# A nanobody on the strand and helices of a bacterial addiction module antitoxin

The starting design was a nanobody (VHH) that sat across a strand and the neighbouring helices of its target, a bacterial addiction module antitoxin. All structures here were computed rather than measured, so every effect on binding should be read as a prediction.

Target sequence: MVSYKIKFKKVAEKDLRKIPKNTIPKIIKAIHELASNPRPQGVKKLKTFNHSYRIRVGKYRVLYTIEDKFLIIEVIRIRHRKDAYRR

Starting nanobody: EVQLVESGGGLVQPGGSLRLSCAASGFIDSLSVMGWFRQAPGQEREFVAAIMWLLGLTDYSDSAEGRFTISRDNAKNTVYLQMNSLKPEDTGVYFCARRHLFSKGKRYDVWGQGTQVTVSS

This is the structural model for those sequences.
Amino acid sequence: MVSYKIKFKKVAEKDLRKIPKNTIPKIIKAIHELASNPRPQGVKKLKTFNHSYRIRVGKYRVLYTIEDKFLIIEVIRIRHRKDAYRR
Amino acid sequence: EVQLVESGGGLVQPGGSLRLSCAASGFIDSLSVMGWFRQAPGQEREFVAAIMWLLGLTDYSDSAEGRFTISRDNAKNTVYLQMNSLKPEDTGVYFCARRHLFSKGKRYDVWGQGTQVTVSS
């Protein structure tokens, strides 16, 4: 099985720093698992942005893109469920 | 695969400072941990400092804490070790290394060739 490289947009790094310290490891572990399984069970493909997907990790949503040609996953945003409808 | 090249070593008097650089060729995965290790003659390689690439979280050995600072520059694909208040016991070859954040036993899987640091009294 191929393994994707993980990148974070700067805004996603900032999102992650705002998350409670005891929750951050769970989110990072879920993102790590995308490297070997980029479209896991329960993933949602987003209609608004090209190649964009969302997974759930507890009360948080991880928005990312997949570039299959270069085997790159880029994490775009990490938002609390209640904030997911903000622009 | 990523390759690591250290530079910035040299001869310095006690109390002096040096800045080591570790240039990475290729892509550093965001879930990487970059580390500095050192080895004096006849001794095993020992941990000095580490930085988590994604969050910039740092960890230091007891001997490095308060004197050394690890940092990174994403744009230059480079890790730094700023060494202040150097002592003769800091003498050794300094290696840059990379591991994956979730690697078993925190094993580093990529190593540089090393750069010599000599602190002579």

Numbering runs sequentially along each chain and follows no antibody scheme. CDR1 lay along the target's strand from Lys5 to Phe8, with binder Ser30 hydrogen-bonded to target Ile6, backbone to backbone. In CDR2, Leu54 and Leu55 met the target helix bearing Glu13, Leu16 and Arg17, and framework Arg72 stood near the like charge of that arginine. Phe102 of CDR3 rested on another target helix, at Ile28, Lys29 and His32.

## Where the three loops meet the helices

The first variant, p.Phe102Ile, replaced the CDR3 ring lying against target Ile28, Lys29 and His32. It ranked lower than the start and could not be placed reliably on the target. Isoleucine is also hydrophobic, so the missing feature was probably the broad, flat ring.

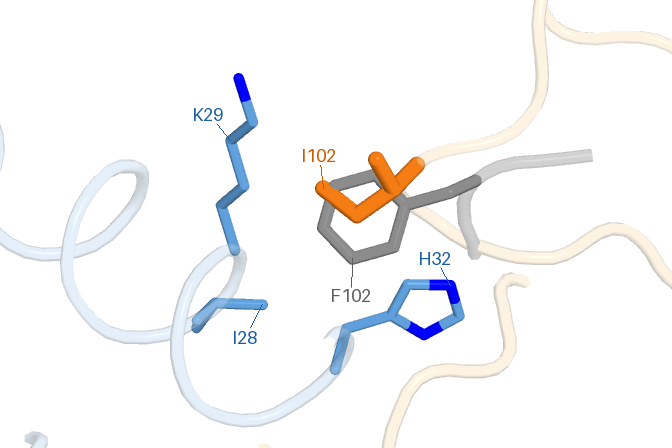
The p.Phe102Ile edit, with the old side chain in gray, the new one in orange and target Ile28, Lys29 and His32 in blue. Only one of the repeated predictions is pictured each time, with dashes for its possible hydrogen bonds; the text counts only contacts that most of the models share.

In CDR2, p.Leu55Tyr changed a leucine that touched target Leu16 and made a backbone hydrogen bond to Arg17. Predicted affinity decreased. The variant's position was uncertain, but a long ring with a polar tip may fit this spot less well than leucine.

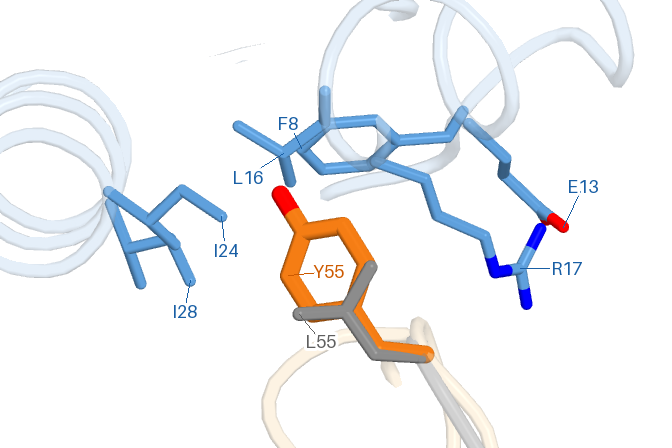
The p.Leu55Tyr variant laid onto the earlier design's pose, near target Glu13, Leu16, Arg17 and Ile24.

In CDR1, p.Leu31Tyr altered the side chain spanning target Ile6 on the strand and His32 on the helix. This was a predicted loss, with no dependable binding geometry. The space between strand and helix may be too tight for tyrosine.

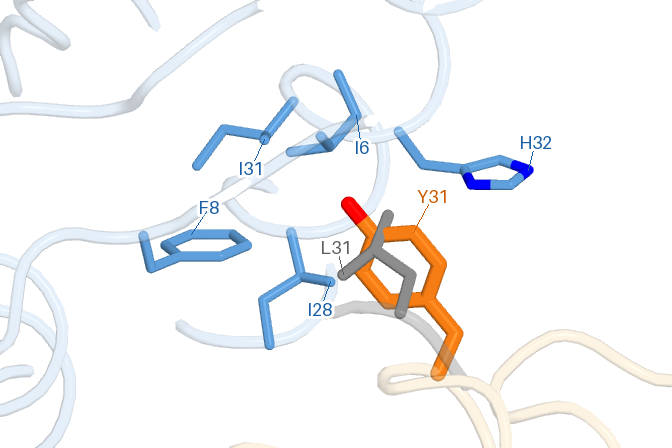
The p.Leu31Tyr edit among target Ile6, Phe8, Ile28, Ile31 and His32.

The variant p.Phe102Tyr + p.Lys104Pro added a hydroxyl to the ring on target Ile28, Lys29 and His32, and replaced a CDR3 lysine that had no lasting target contact. It ranked higher and became the best design so far. Tyr102 covered the same residues, while Pro104 stayed off the target, so the contacts did not explain the gain. Proline may have stiffened the loop, but this variant could not separate the two edits.

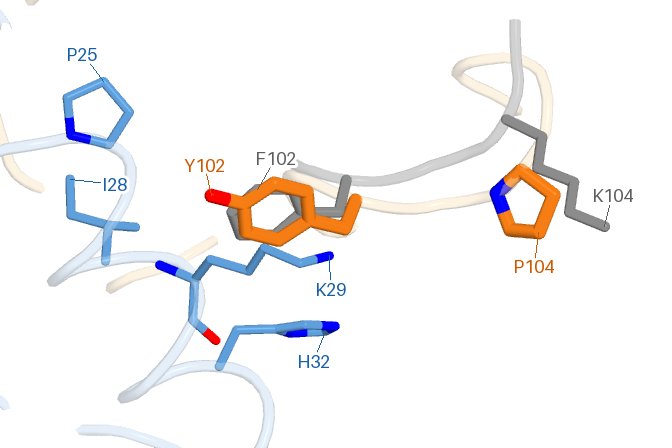
The p.Phe102Tyr + p.Lys104Pro edits, with target Pro25, Ile28, Lys29 and His32.

## The strand edge and the nonpolar surface beside it

With Tyr102 and Pro104 carried forward, p.Leu54His changed the CDR2 leucine nestled against target Phe8, Glu13 and Leu16. The variant ranked far lower and had no well-defined placement. Histidine is flatter and more polar, and probably matched the nonpolar surface of Phe8 and Leu16 poorly.

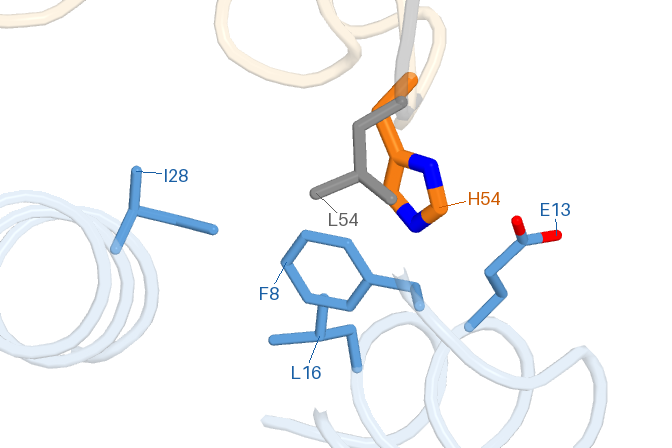
The p.Leu54His edit beside target Phe8, Glu13, Leu16 and Ile28.

Next, p.Phe27Glu put an acid in place of the CDR1 ring lying along target Lys5, Ile6 and Lys7. Predicted affinity fell sharply, and the modelled complex became unreliable. Lysines offer long hydrocarbon stems as well as charges, and covering those stems with a ring was probably worth more than an exposed salt bridge.

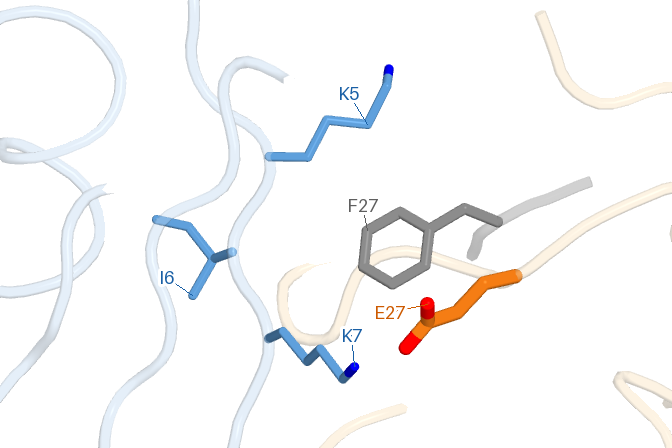
The p.Phe27Glu variant superimposed on the earlier pose, along target Lys5, Ile6 and Lys7.

With p.Tyr102Gln, a flexible amide replaced the CDR3 ring on target Ile28, Lys29 and His32. The result was a large predicted loss, with no clear docking position. Glutamine can form hydrogen bonds, but like isoleucine it lacks the aromatic face that this helix seemed to favor.

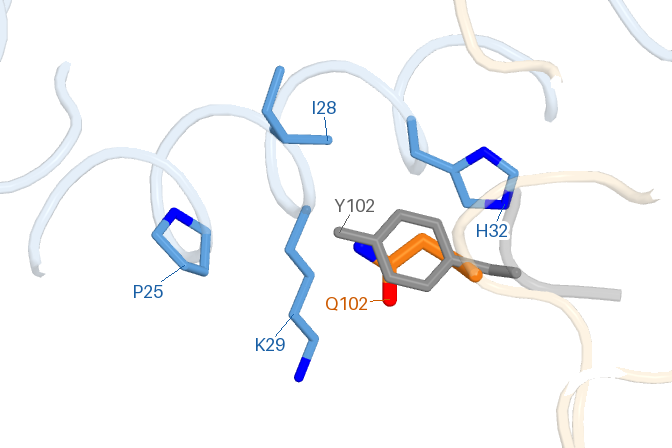
The p.Tyr102Gln edit facing target Pro25, Ile28, Lys29 and His32.

The pair p.Asp29Asn + p.Leu55Phe involved two loops. Binder Asp29 touched target Lys5 and Ile6 and hydrogen-bonded to the Ile6 backbone, while binder Leu55 leaned on target Leu16 and Arg17. The variant underperformed badly in silico, and its contacts could not be trusted. A ring at position 55 was suspect, given the earlier tyrosine, but removing the charge at 29 may also have mattered.

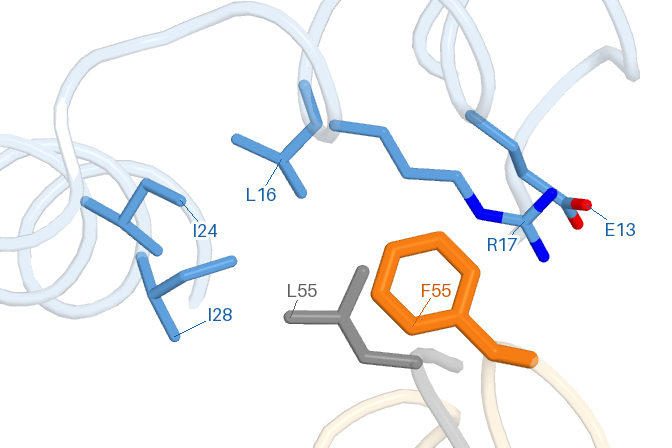
The p.Leu55Phe edit near target Glu13, Leu16, Arg17, Ile24 and Ile28.

Within CDR1, p.Asp29Ser + p.Ser30Val changed the same aspartate and its neighbour. Binder Ser30 hydrogen-bonded to the backbone of target Ile6 and Phe8 and lay against Lys7 and Phe8. Together the edits were expected to hurt greatly, and no reliable arrangement emerged. Valine has no hydroxyl and could crowd the paired backbones, while serine has less reach than aspartate; either could have been responsible.

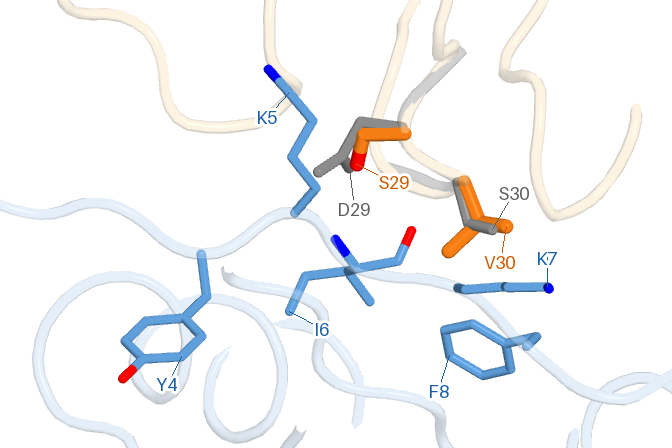
The p.Asp29Ser + p.Ser30Val variant laid onto the earlier pose, along target Tyr4 to Phe8.

The edit p.Leu31Glu introduced a charge where the binder's leucine bridged target Ile6 and His32. It ranked far below the best design so far. Its placement was unresolved, but partly burying a carboxylate beside Ile6 would probably cost more than pairing with the histidine could repay.

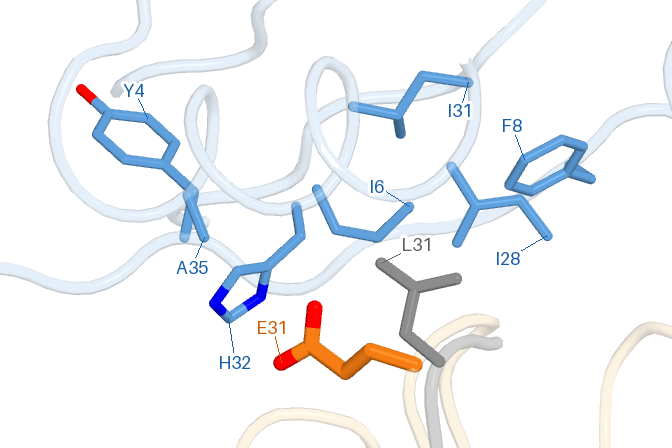
The p.Leu31Glu variant overlaid on the earlier pose, among target Ile6, Phe8, Ile28, Ile31 and His32.

Then p.Leu31Tyr was tried on the design carrying Tyr102 and Pro104, where the leucine still touched target Ile6 and His32. This time the predicted loss was large, again without a settled complex. The CDR3 edits had apparently made no room for a ring, and the position seemed to suit a compact, nonpolar side chain.

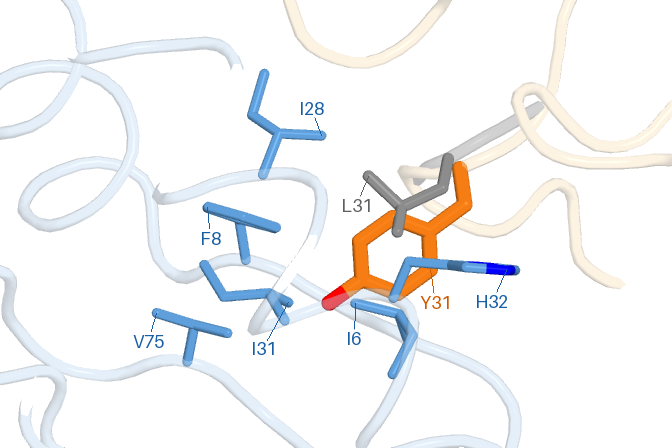
The p.Leu31Tyr variant set onto the earlier pose, with target Ile6, Phe8, Ile28, Ile31, His32 and Val75.

Back in CDR2, p.Leu54Phe enlarged the residue against target Phe8, Glu13 and Leu16. Predicted affinity decreased steeply, and the binder's position became uncertain. Since both a polar and a nonpolar ring had fared poorly, leucine's shape probably counted as well as its hydrophobicity.

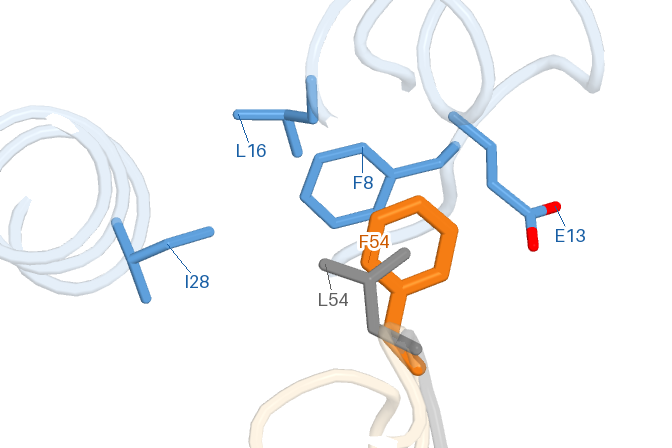
The p.Leu54Phe edit beside target Phe8, Glu13, Leu16 and Ile28.

The single edit p.Asp29Ile replaced the aspartate that touched target Lys5 and hydrogen-bonded to the Ile6 backbone. It ranked far lower and left no interpretable interface. This showed that position 29 mattered on its own in the predictions, perhaps because a small acidic residue helps shape CDR1 against a lysine-rich strand.

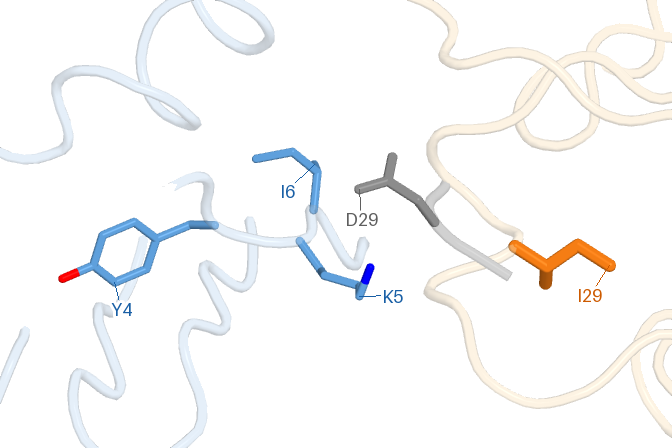
The p.Asp29Ile variant laid onto the earlier pose, next to target Tyr4, Lys5 and Ile6.

## CDR2, CDR3 and the helix bearing His32

In p.Met52Tyr + p.Tyr102Leu, a CDR2 methionine that only grazed target Ile28 became aromatic, and the CDR3 ring on Ile28, Lys29 and His32 became aliphatic. The combination was expected to hurt severely, and it docked in no convincing way. Losing the ring would fit the other results at position 102, though added bulk at 52 could have contributed.

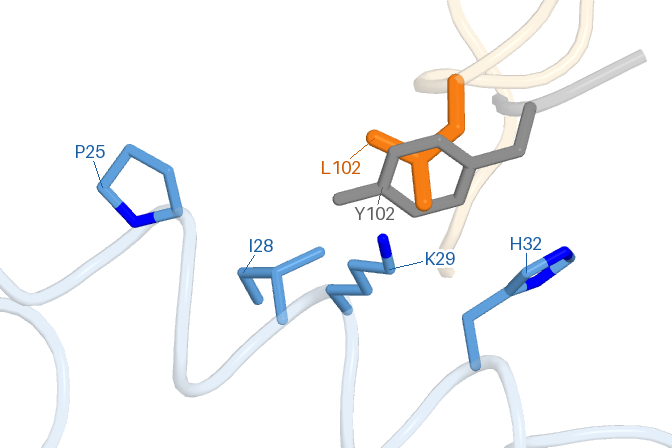
The p.Tyr102Leu edit facing target Pro25, Ile28, Lys29 and His32.

Nearby in CDR3, p.His100Asp replaced a histidine that made no consistent contact with the target. The variant outperformed the best design so far in silico, and the edit was kept. Asp100 now touched target His32 and hydrogen-bonded to it. A carboxylate is a good acceptor for a histidine NH, so the gain probably came from this added polar contact.

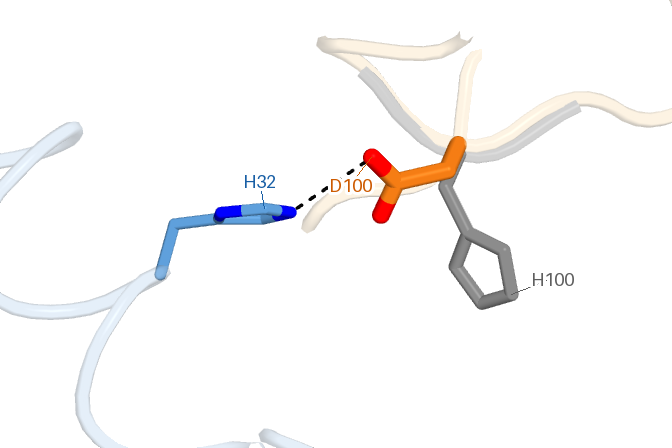
The p.His100Asp edit with target His32.

On that background, p.Leu57Asn put an amide in place of a CDR2 leucine with no persistent target contact. Predicted affinity increased, making this the best design so far. Asn57 did not engage the target either, and binder Leu54 lost its contact with target Leu16, so the contacts offered no explanation. A polar residue may simply have suited the loop better.

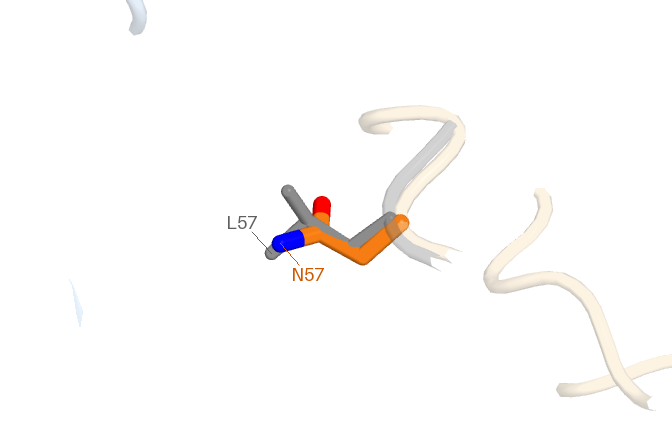
The p.Leu57Asn edit, with no target residue close enough to be drawn.

With Asn57, Asp100 and Pro104 in place, p.Tyr102Phe restored the original ring. By now Tyr102 both covered target Ile28, Lys29 and His32 and hydrogen-bonded to the Lys29 backbone. The variant ranked far lower. Phe102 touched the same residues, but the hydrogen bond was gone, as was a contact between binder Leu31 and target Ile31. This isolated the hydroxyl, which in this background probably anchored the ring and helped seat CDR1.

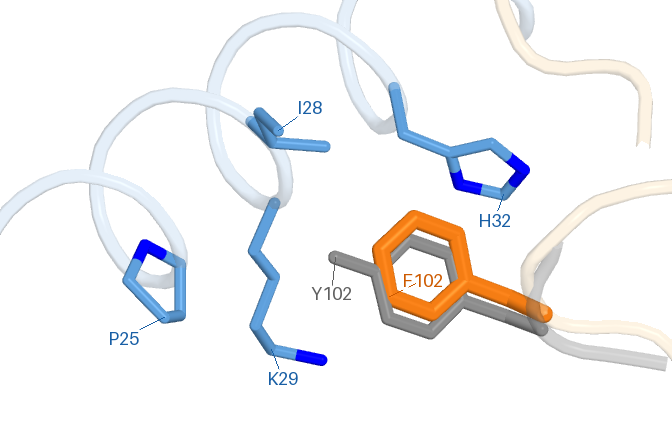
The p.Tyr102Phe edit against target Pro25, Ile28, Lys29 and His32.

The edit p.Tyr102Asp exchanged that same tyrosine, with its helix contacts and its bond to target Lys29, for a short acid. A large predicted loss followed, and the binder had no credible placement. Although target Lys29 and His32 might attract a carboxylate, aspartate probably could replace neither the ring nor its hydroxyl.

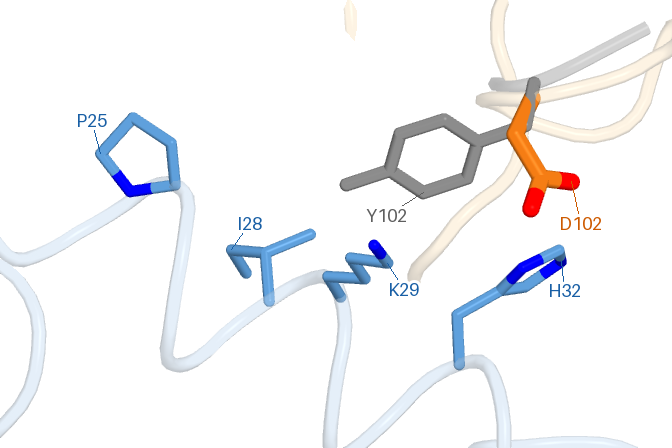
The p.Tyr102Asp edit near target Pro25, Ile28, Lys29 and His32.

## The whole interface

The best design overall was p.Leu57Asn + p.His100Asp + p.Phe102Tyr + p.Lys104Pro. It ranked far higher than the start, and its interface was predicted with confidence. Framework Arg72, though unedited and still near target Arg17, now formed a salt bridge with target Glu13.

Final nanobody: EVQLVESGGGLVQPGGSLRLSCAASGFIDSLSVMGWFRQAPGQEREFVAAIMWLLGNTDYSDSAEGRFTISRDNAKNTVYLQMNSLKPEDTGVYFCARRDLYSPGKRYDVWGQGTQVTVSS

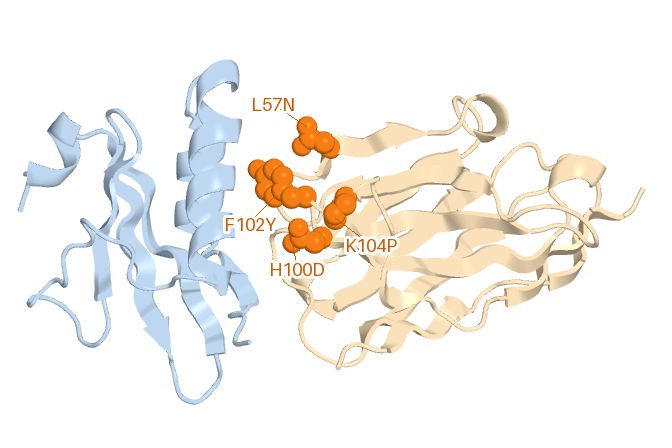
The final complex, with the target in pale blue, the binder in pale orange and the side chains that differ from the start as orange spheres.

Along the target's strand, the predictions favor keeping CDR1 as it began: an aromatic Phe27 over target Lys5 and Lys7, and small polar Asp29 and Ser30 bonded to the backbone, although Ser30 was never edited alone. They favor leucine at binder positions 31, 54 and 55, where the loops meet the largely nonpolar surface of the strand and helices. On the helix bearing His32, they favor tyrosine at binder position 102, for both its ring and its hydroxyl, and aspartate at 100 as a partner for the histidine. Away from the contacts, binder Asn57 was a predicted gain, while Pro104 was never tested alone.

The changes to avoid, by these predictions, are rings in place of the contacting leucines, a non-aromatic residue at 102, and acids in place of Phe27, Leu31 or Tyr102, even with a target lysine or histidine close by. The acid that was expected to help added a contact without giving up a nonpolar one.